User: Which surface does this nanobody cover on its target, a bacterial cytidyltransferase-like domain-containing protein?

Target: MSENILVVGVFDLFHVGHLTLLEKSKALGDKLFIIVNGDKMTGEYKRTPYINENDRKRLIEALDIVDEAVISNEFDIKPYIEQFNITKIVHGDDWELNSYMEQIRCTPEYLAAQGCEIVMLPYTQGISTSALIKQIKQS

Starting nanobody: QVQLVESGGGLVQSGDSLRLSCTASGRTSSIVFMGWYRQAPGKRRELVADISRSGNAGYADSVKGRFTISRDNTKDTVYLQMNSLKPEDTAVYYCNAMVAKETDTYWGKGTQVTVSS

This is the structural model for those sequences.
Amino acid sequence: MSENILVVGVFDLFHVGHLTLLEKSKALGDKLFIIVNGDKMTGEYKRTPYINENDRKRLIEALDIVDEAVISNEFDIKPYIEQFNITKIVHGDDWELNSYMEQIRCTPEYLAAQGCEIVMLPYTQGISTSALIKQIKQS
Amino acid sequence: QVQLVESGGGLVQSGDSLRLSCTASGRTSSIVFMGWYRQAPGKRRELVADISRSGNAGYADSVKGRFTISRDNTKDTVYLQMNSLKPEDTAVYYCNAMVAKETDTYWGKGTQVTVSS
Repeated sequence: MSENILVVGVFDLFHVGHLTLLEKSKALGDKLFIIVNGDKMTGEYKRTPYINENDRKRLIEALDIVDEAVISNEFDIKPYIEQFNITKIVHGDDWELNSYMEQIRCTPEYLAAQGCEIVMLPYTQGISTSALIKQIKQS
Repeated sequence: QVQLVESGGGLVQSGDSLRLSCTASGRTSSIVFMGWYRQAPGKRRELVADISRSGNAGYADSVKGRFTISRDNTKDTVYLQMNSLKPEDTAVYYCNAMVAKETDTYWGKGTQVTVSS
């Protein structure tokens, strides 16, 4: 049976750290699906991305390891878990698991019913978008 | 199963270099990534550098330009060359390997790196 992997993220100023996360995620299964957090959602809890959501999605879709990407401005990802028959949701281990489940509006009971689990990869790496911005502003 | 053995840690002065090695054994043909993580007292374990089987390397911002990861697939070994060491690099350094289709990754026992001022 297909192992369908989901990764959710902003992917602003796409860099090799993002790519490595997606490569590791693809290596966990057969198909890789991406939710690109939309500009409105991201701007409300973080900062407005520098690259608009449609361009961020297009960049992600250009990767041969990505099977499909969608834009969402909703924290609740349950519709996509069901639509794509997701079996693993991958996130970095820099988040506490229960806090992440709350952010995506998923309970352990719901995930078990869907045959879906969250996989926490040992990930906190990458080019910091903030550090890159500071470097550009100082040059 | 995969076993990882680190070596090369030690006590050095600020500005010195060290080279860490990690050799994998067991079912190594399916290893897709190898890398180094570190954990300082009271802090979370953090990625330092990783490298794919094809040689694509990634680095944490704090070590970029000072550390270099490399991989010898014929020996199933990864190396971390650490130049211009700073006291904030003091940590236990752990080797990690990711195997295709396996949810859990493999960890070594760690090697201590201590950088005195």

Expert: It covers a helix bearing the target's Thr20, Glu23, Lys24, Ala27 and Leu28, the following loop at Gly29 and Asp30, and a neighbouring stretch at Val119 and Pro122. Numbering is sequential along each chain, with no antibody scheme. All structures and shifts in binding here are computed, not measured.

User: With the starting nanobody as the reference, what does Val32Ile/Lys101Tyr/Thr103Phe do to binding?

Expert: Predicted binding becomes much weaker. In the reference, CDR1's Val32 grazes the target's Ala27, while in CDR3, Lys101 forms a salt bridge with its Asp30 and Thr103 rests on its Val119. The mutant has no reliable pose, so no single change can be blamed.

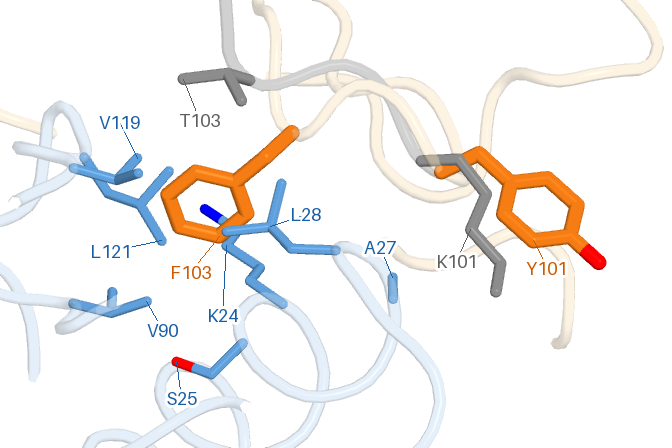
Lys101Tyr and Thr103Phe overlaid on the reference pose near Ala27, Leu28 and Val119, with old side chains gray, new ones orange and target residues blue. The close-ups each come from a single predicted structure, whose polar contacts are dashed; the description keeps to bonds found in a majority of the models.

User: Tighter or looser after Phe33Tyr/Tyr59Ala/Lys101Asp?

Expert: Far looser, by prediction, with no dependable placement. CDR1's Phe33 normally lies against the target's Thr20, Glu23 and Lys24, and CDR2's Tyr59 brushes its Gln125 and Gly126. Asp101 could repel the target's Asp30, though the other changes may also contribute.

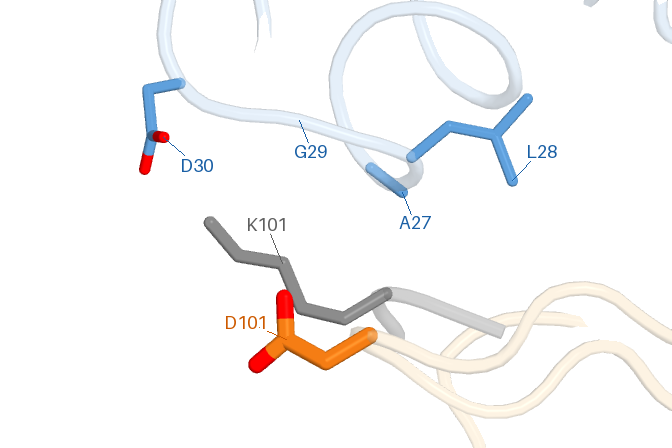
Lys101Asp overlaid on the reference pose beside the target's Gly29 and Asp30.

User: Is binding increased, decreased or unchanged by Lys101Tyr alone?

Expert: It is predicted to decrease sharply. Besides its salt bridge, Lys101 touches the target's Gly29 and shares a backbone hydrogen bond with its Ala27. Tyrosine removes the charge and, in this background, finds no convincing pose.

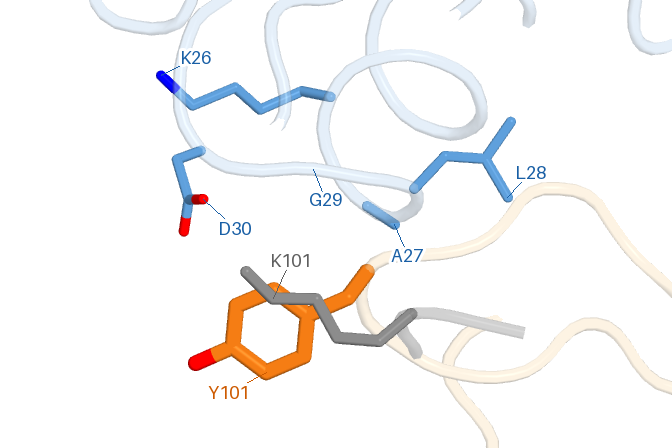
Lys101Tyr overlaid on the reference pose near the target's Ala27 and Asp30.

User: Does Thr103Asp improve binding, or is it a liability?

Expert: It is a serious predicted liability, leaving the docking uncertain. Thr103 sits against the target's hydrophobic Val119, where a carboxylate may be costly to shield from water.

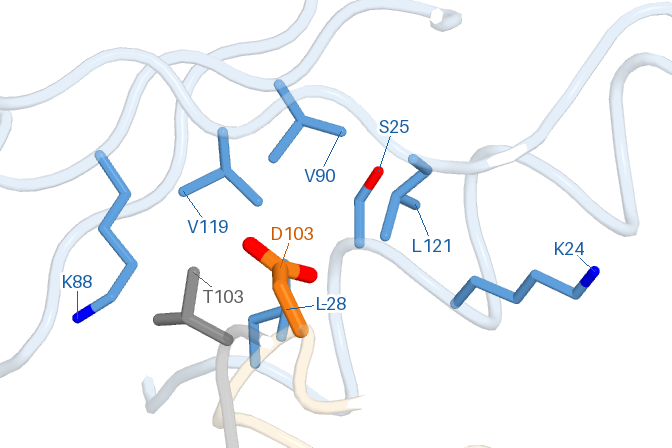
Thr103Asp overlaid on the reference pose near the target's Leu28 and Val119.

User: How would you characterise Thr103Ser?

Expert: Favourable: modelled binding improves, and this becomes the reference. Serine keeps the contact with the target's Val119 and adds a hydrogen bond to its Glu117. The binder's Val32 also settles against the target's Ala27, and the Lys101 backbone bonds to the target's Lys88. Shedding threonine's methyl may let CDR3 seat more closely.

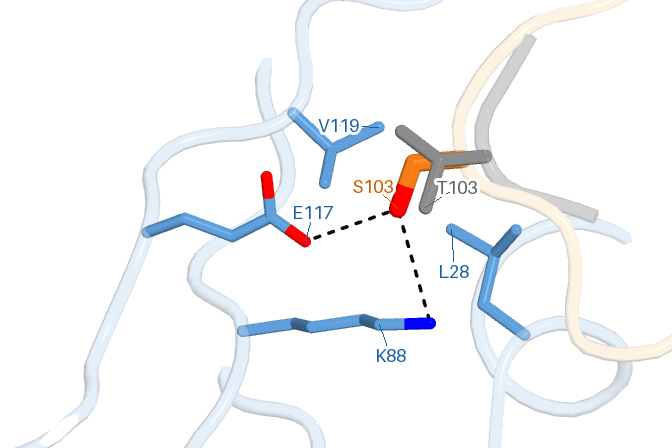
Thr103Ser with the target's Lys88, Glu117 and Val119.

User: Would Ser103Gly be a step backward?

Expert: Yes, predicted binding worsens greatly, and no trustworthy pose emerges. Glycine has no side chain to reach the target's Glu117 or Val119, and may also make the loop too flexible.

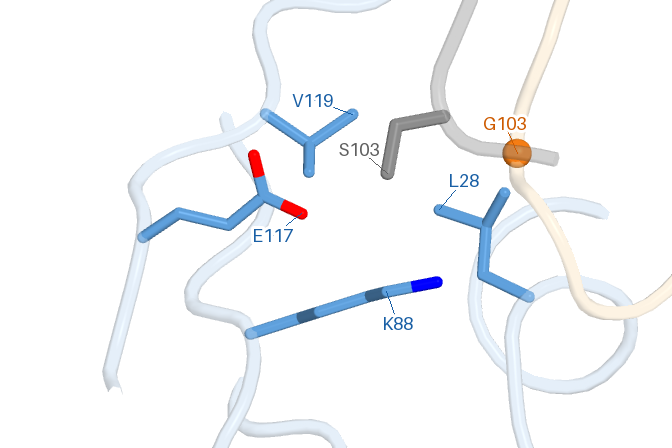
Ser103Gly overlaid on the reference pose beside the target's Glu117 and Val119.

User: What consequence does Asp50Phe/Ala100Val/Lys101Trp have?

Expert: Binding is expected to become much weaker, with the placement unresolved. CDR2's Asp50 pairs with the target's Lys24, and Lys101 with its Asp30, while Ala100 only skims its Ala27. Losing these salt bridges is a plausible cause, but the changes are not separated.

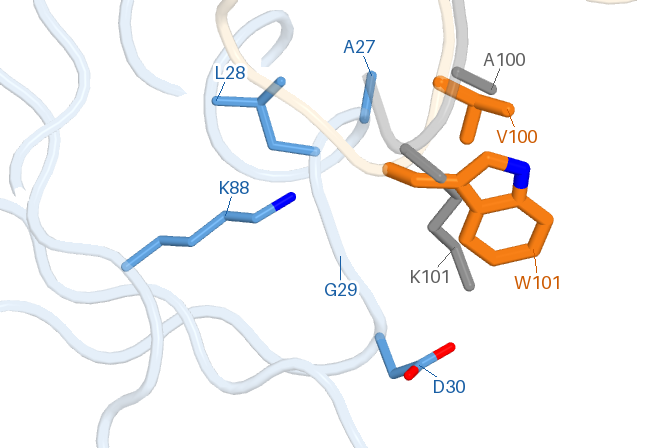
Lys101Trp and Ala100Val overlaid on the reference pose near the target's Ala27 and Asp30.

User: With Ser103 in place, does Lys101Tyr make binding tighter or looser?

Expert: Tighter, in the prediction, and it joins the reference. Tyrosine trades the salt bridge for a hydrogen bond to the target's Asp30, spreads against its Glu3, Leu28, Gly29 and Asp30, and retains the backbone bonds to its Ala27 and Lys88. The binder's Arg44 also meets the target's Asp94. The same change fares badly beside Thr103, so serine may position the loop to accommodate the ring.

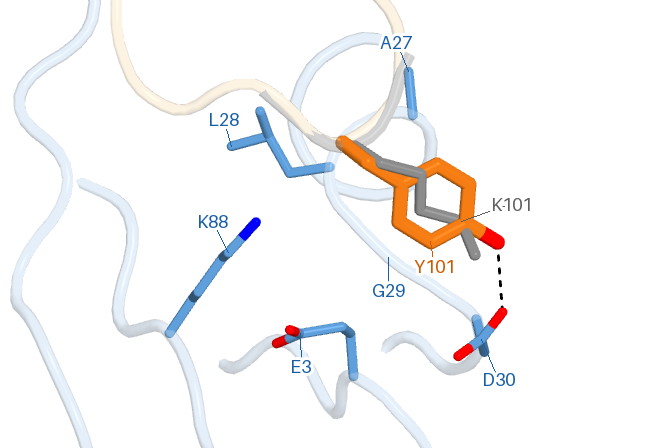
Lys101Tyr with the target's Glu3, Leu28, Gly29 and Asp30.

User: How would you classify binding after Gly58Asn?

Expert: Greatly decreased, as computed. Gly58, in CDR2, has no lasting contact with the target, and the mutant has no reliable pose, so the contacts do not explain the drop.

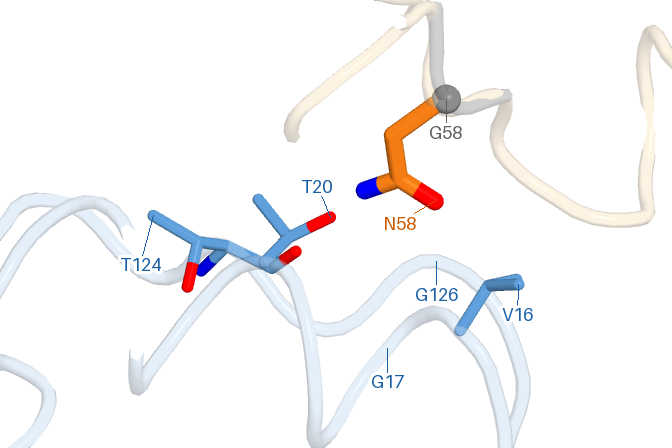
Gly58Asn overlaid on the reference pose near the target's Thr20 and Gly126.

User: Is Ser30Asp/Phe33Trp/Ala100Arg an improvement or a liability?

Expert: Neither; it is predicted to be about neutral, and the reference stays. Binder position 30 remains free of steady contact, and Arg100 merely grazes the target's Ala27, as alanine does. Trp33 lies on the target's Thr20 and Lys24, where Phe33 now covers Glu23 and Lys24. The pose shifts, costing the binder's Arg44 its contacts with the target's Asp93 and Asp94, and the binder's Asp61 its backbone bond to the target's Gly126.

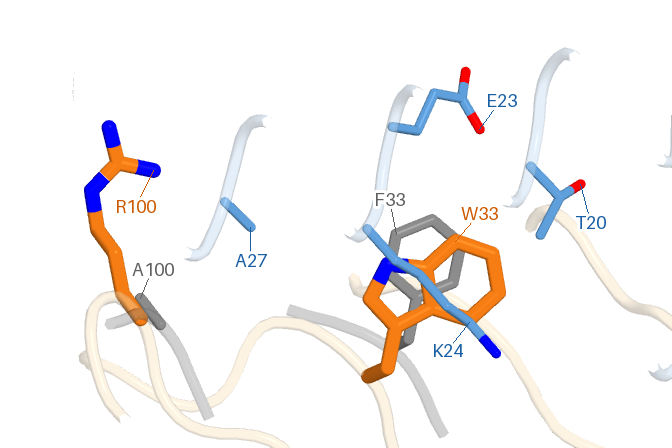
Phe33Trp and Ala100Arg with the target's Thr20, Glu23, Lys24 and Ala27.

User: Characterise the effect of Ser30Asp/Val32Ala/Phe33Trp.

Expert: Very unfavourable: modelled binding suffers and the docking is uncertain. Asp30 and Trp33 are tolerated in the previous mutant, so suspicion falls on shortening Val32, which rests on the target's Ala27. However, Arg100 is also absent here.

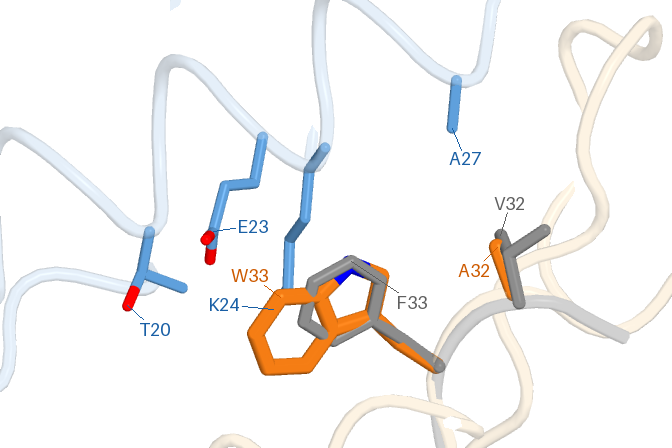
Phe33Trp and Val32Ala overlaid on the reference pose near the target's Lys24 and Ala27.

User: Would Ser103Asp set this binder back?

Expert: Yes, predicted binding is far worse, without a credible pose. Serine's hydroxyl bonds to the target's Glu117, whereas aspartate would probably repel that carboxylate. This fits its poor showing in place of threonine.

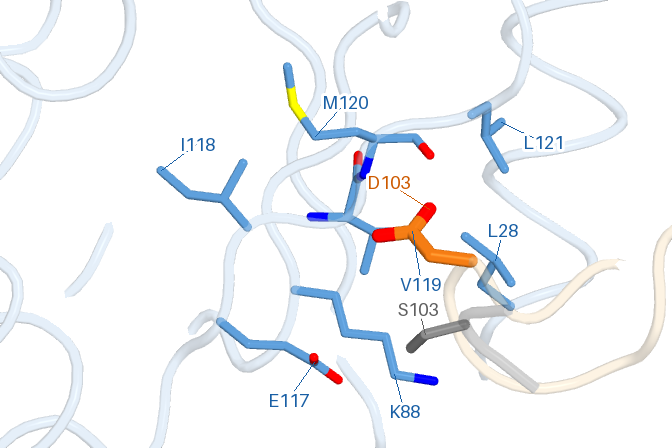
Ser103Asp overlaid on the reference pose beside the target's Glu117 and Val119.

User: What happens to binding with Val32Ala/Phe33Trp/Thr105Ser?

Expert: It becomes much weaker in the prediction, with no settled placement. CDR3's Thr105 only lightly touches the target's Pro122. Both mutants pairing Ala32 with Trp33 fare badly, suggesting that this combination fits the target's helix poorly, though neither change is isolated.

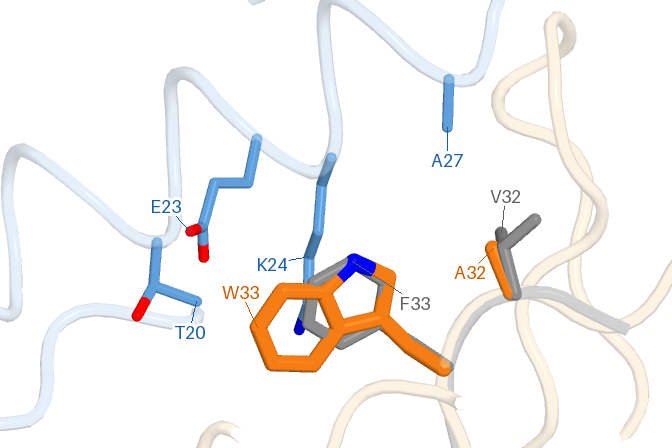
Phe33Trp and Val32Ala overlaid on the reference pose by the target's Glu23, Lys24 and Ala27.

User: Tighter or looser with Tyr59Gly/Asn96Gln/Tyr101Met?

Expert: Much looser is the expectation, and the pose is unresolved. The binder's Tyr59 has no persistent contact in this reference, and its Asn96 just brushes the target's Pro122. Methionine cannot reproduce Tyr101's ring or its hydrogen bond to the target's Asp30, which may matter, although the other changes could disturb the loops.

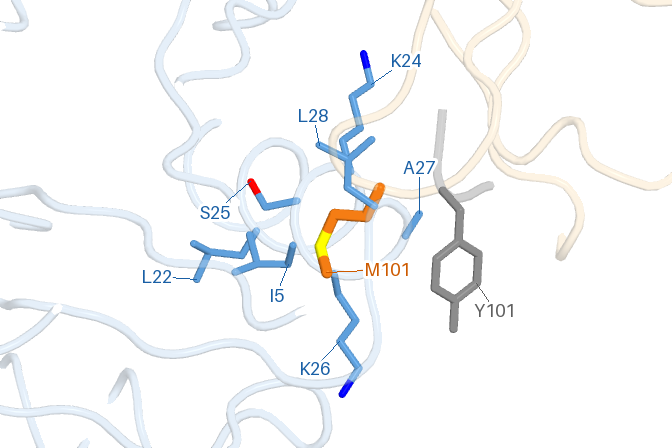
Tyr101Met overlaid on the reference pose near the target's Ala27 and Leu28.

User: Does Ser54Glu/Gly58Asn/Ala100Arg increase binding, decrease it or leave it unchanged?

Expert: Predicted binding increases, and all these changes enter the reference. Unlike glycine, Asn58 rests on the target's Thr20 and hydrogen-bonds to its Gln125 backbone. In the framework, Arg45 gains a salt bridge with the target's Asp93, while Arg44 leaves its Asp94. CDR2's position 54 still makes no steady contact, and position 100 still only skims the target's Ala27. Since Gly58Asn alone fares badly, the gain belongs to the combination, and the contacts do not reveal how its partners help.

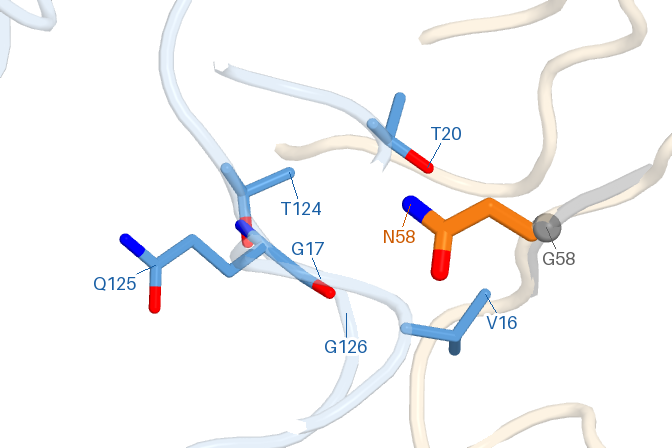
Gly58Asn with the target's Thr20, Gln125 and Gly126.

User: Does Tyr101Val help, or is it a liability?

Expert: It is a large liability as modelled, with no dependable pose. Valine is short and branched, so it probably cannot cover the target's Gly29 and Asp30 as tyrosine does, and it lacks a hydroxyl to bond with Asp30.

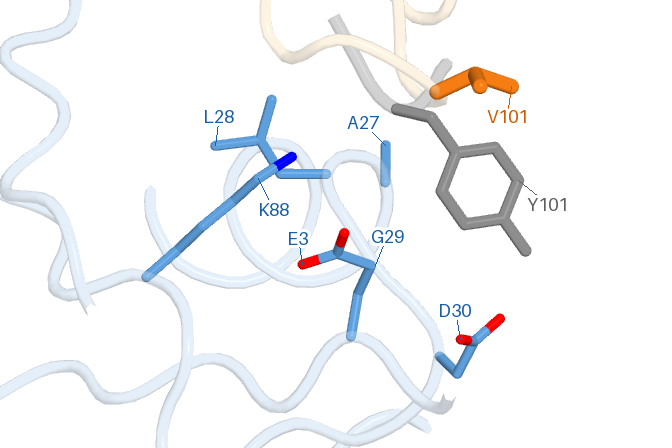
Tyr101Val overlaid on the reference pose beside the target's Gly29 and Asp30.

User: Which design is best overall?

Expert: The one carrying Ser54Glu/Gly58Asn/Ala100Arg/Lys101Tyr/Thr103Ser. It is predicted to bind far better than the start, with a confidently modelled interface.

Final nanobody: QVQLVESGGGLVQSGDSLRLSCTASGRTSSIVFMGWYRQAPGKRRELVADISREGNANYADSVKGRFTISRDNTKDTVYLQMNSLKPEDTAVYYCNAMVRYESDTYWGKGTQVTVSS

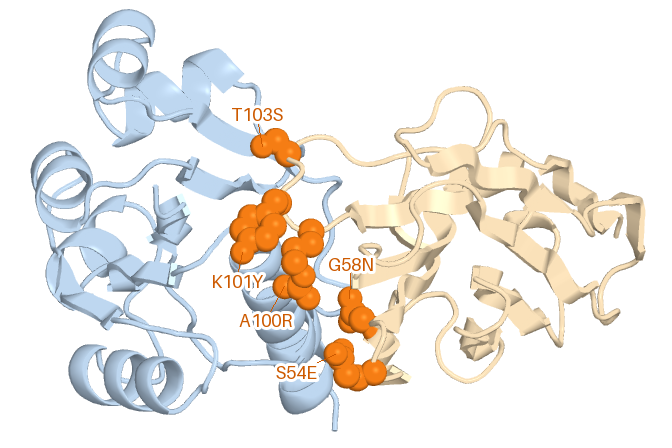
The whole final complex, with the target pale blue, the binder pale orange and side chains that differ from the start as orange spheres.

User: What does this target want from a binder?

Expert: The predictions favour hydrophobic cover on the target's helix, from Val32 on Ala27, Phe33 on Glu23 and Lys24, and Met98 on Lys24 and Leu28, with the binder's acidic Asp50 pairing with Lys24. In CDR3, they favour a small hydroxyl side chain at 103, reaching the target's Glu117 and Val119, and, with that serine present, tyrosine at 101 over the target's Gly29 and Asp30.

The binder's Tyr37, Thr105 and Trp107 surround the target's Pro122. Its Arg45, Leu47 and Asp61 meet the target's Asp93, Thr124 and Gly126 respectively, though these supporting positions are mostly untested. Asn58 is favoured only in company with Glu54 and Arg100.

The predictions argue against aspartate or glycine at binder position 103, valine at 101 and, less certainly, Ala32 with Trp33 or the loss of Asp50. Above all, they favour judging each change together with the rest of the binder, because the same side chain can hurt in one background and help in another.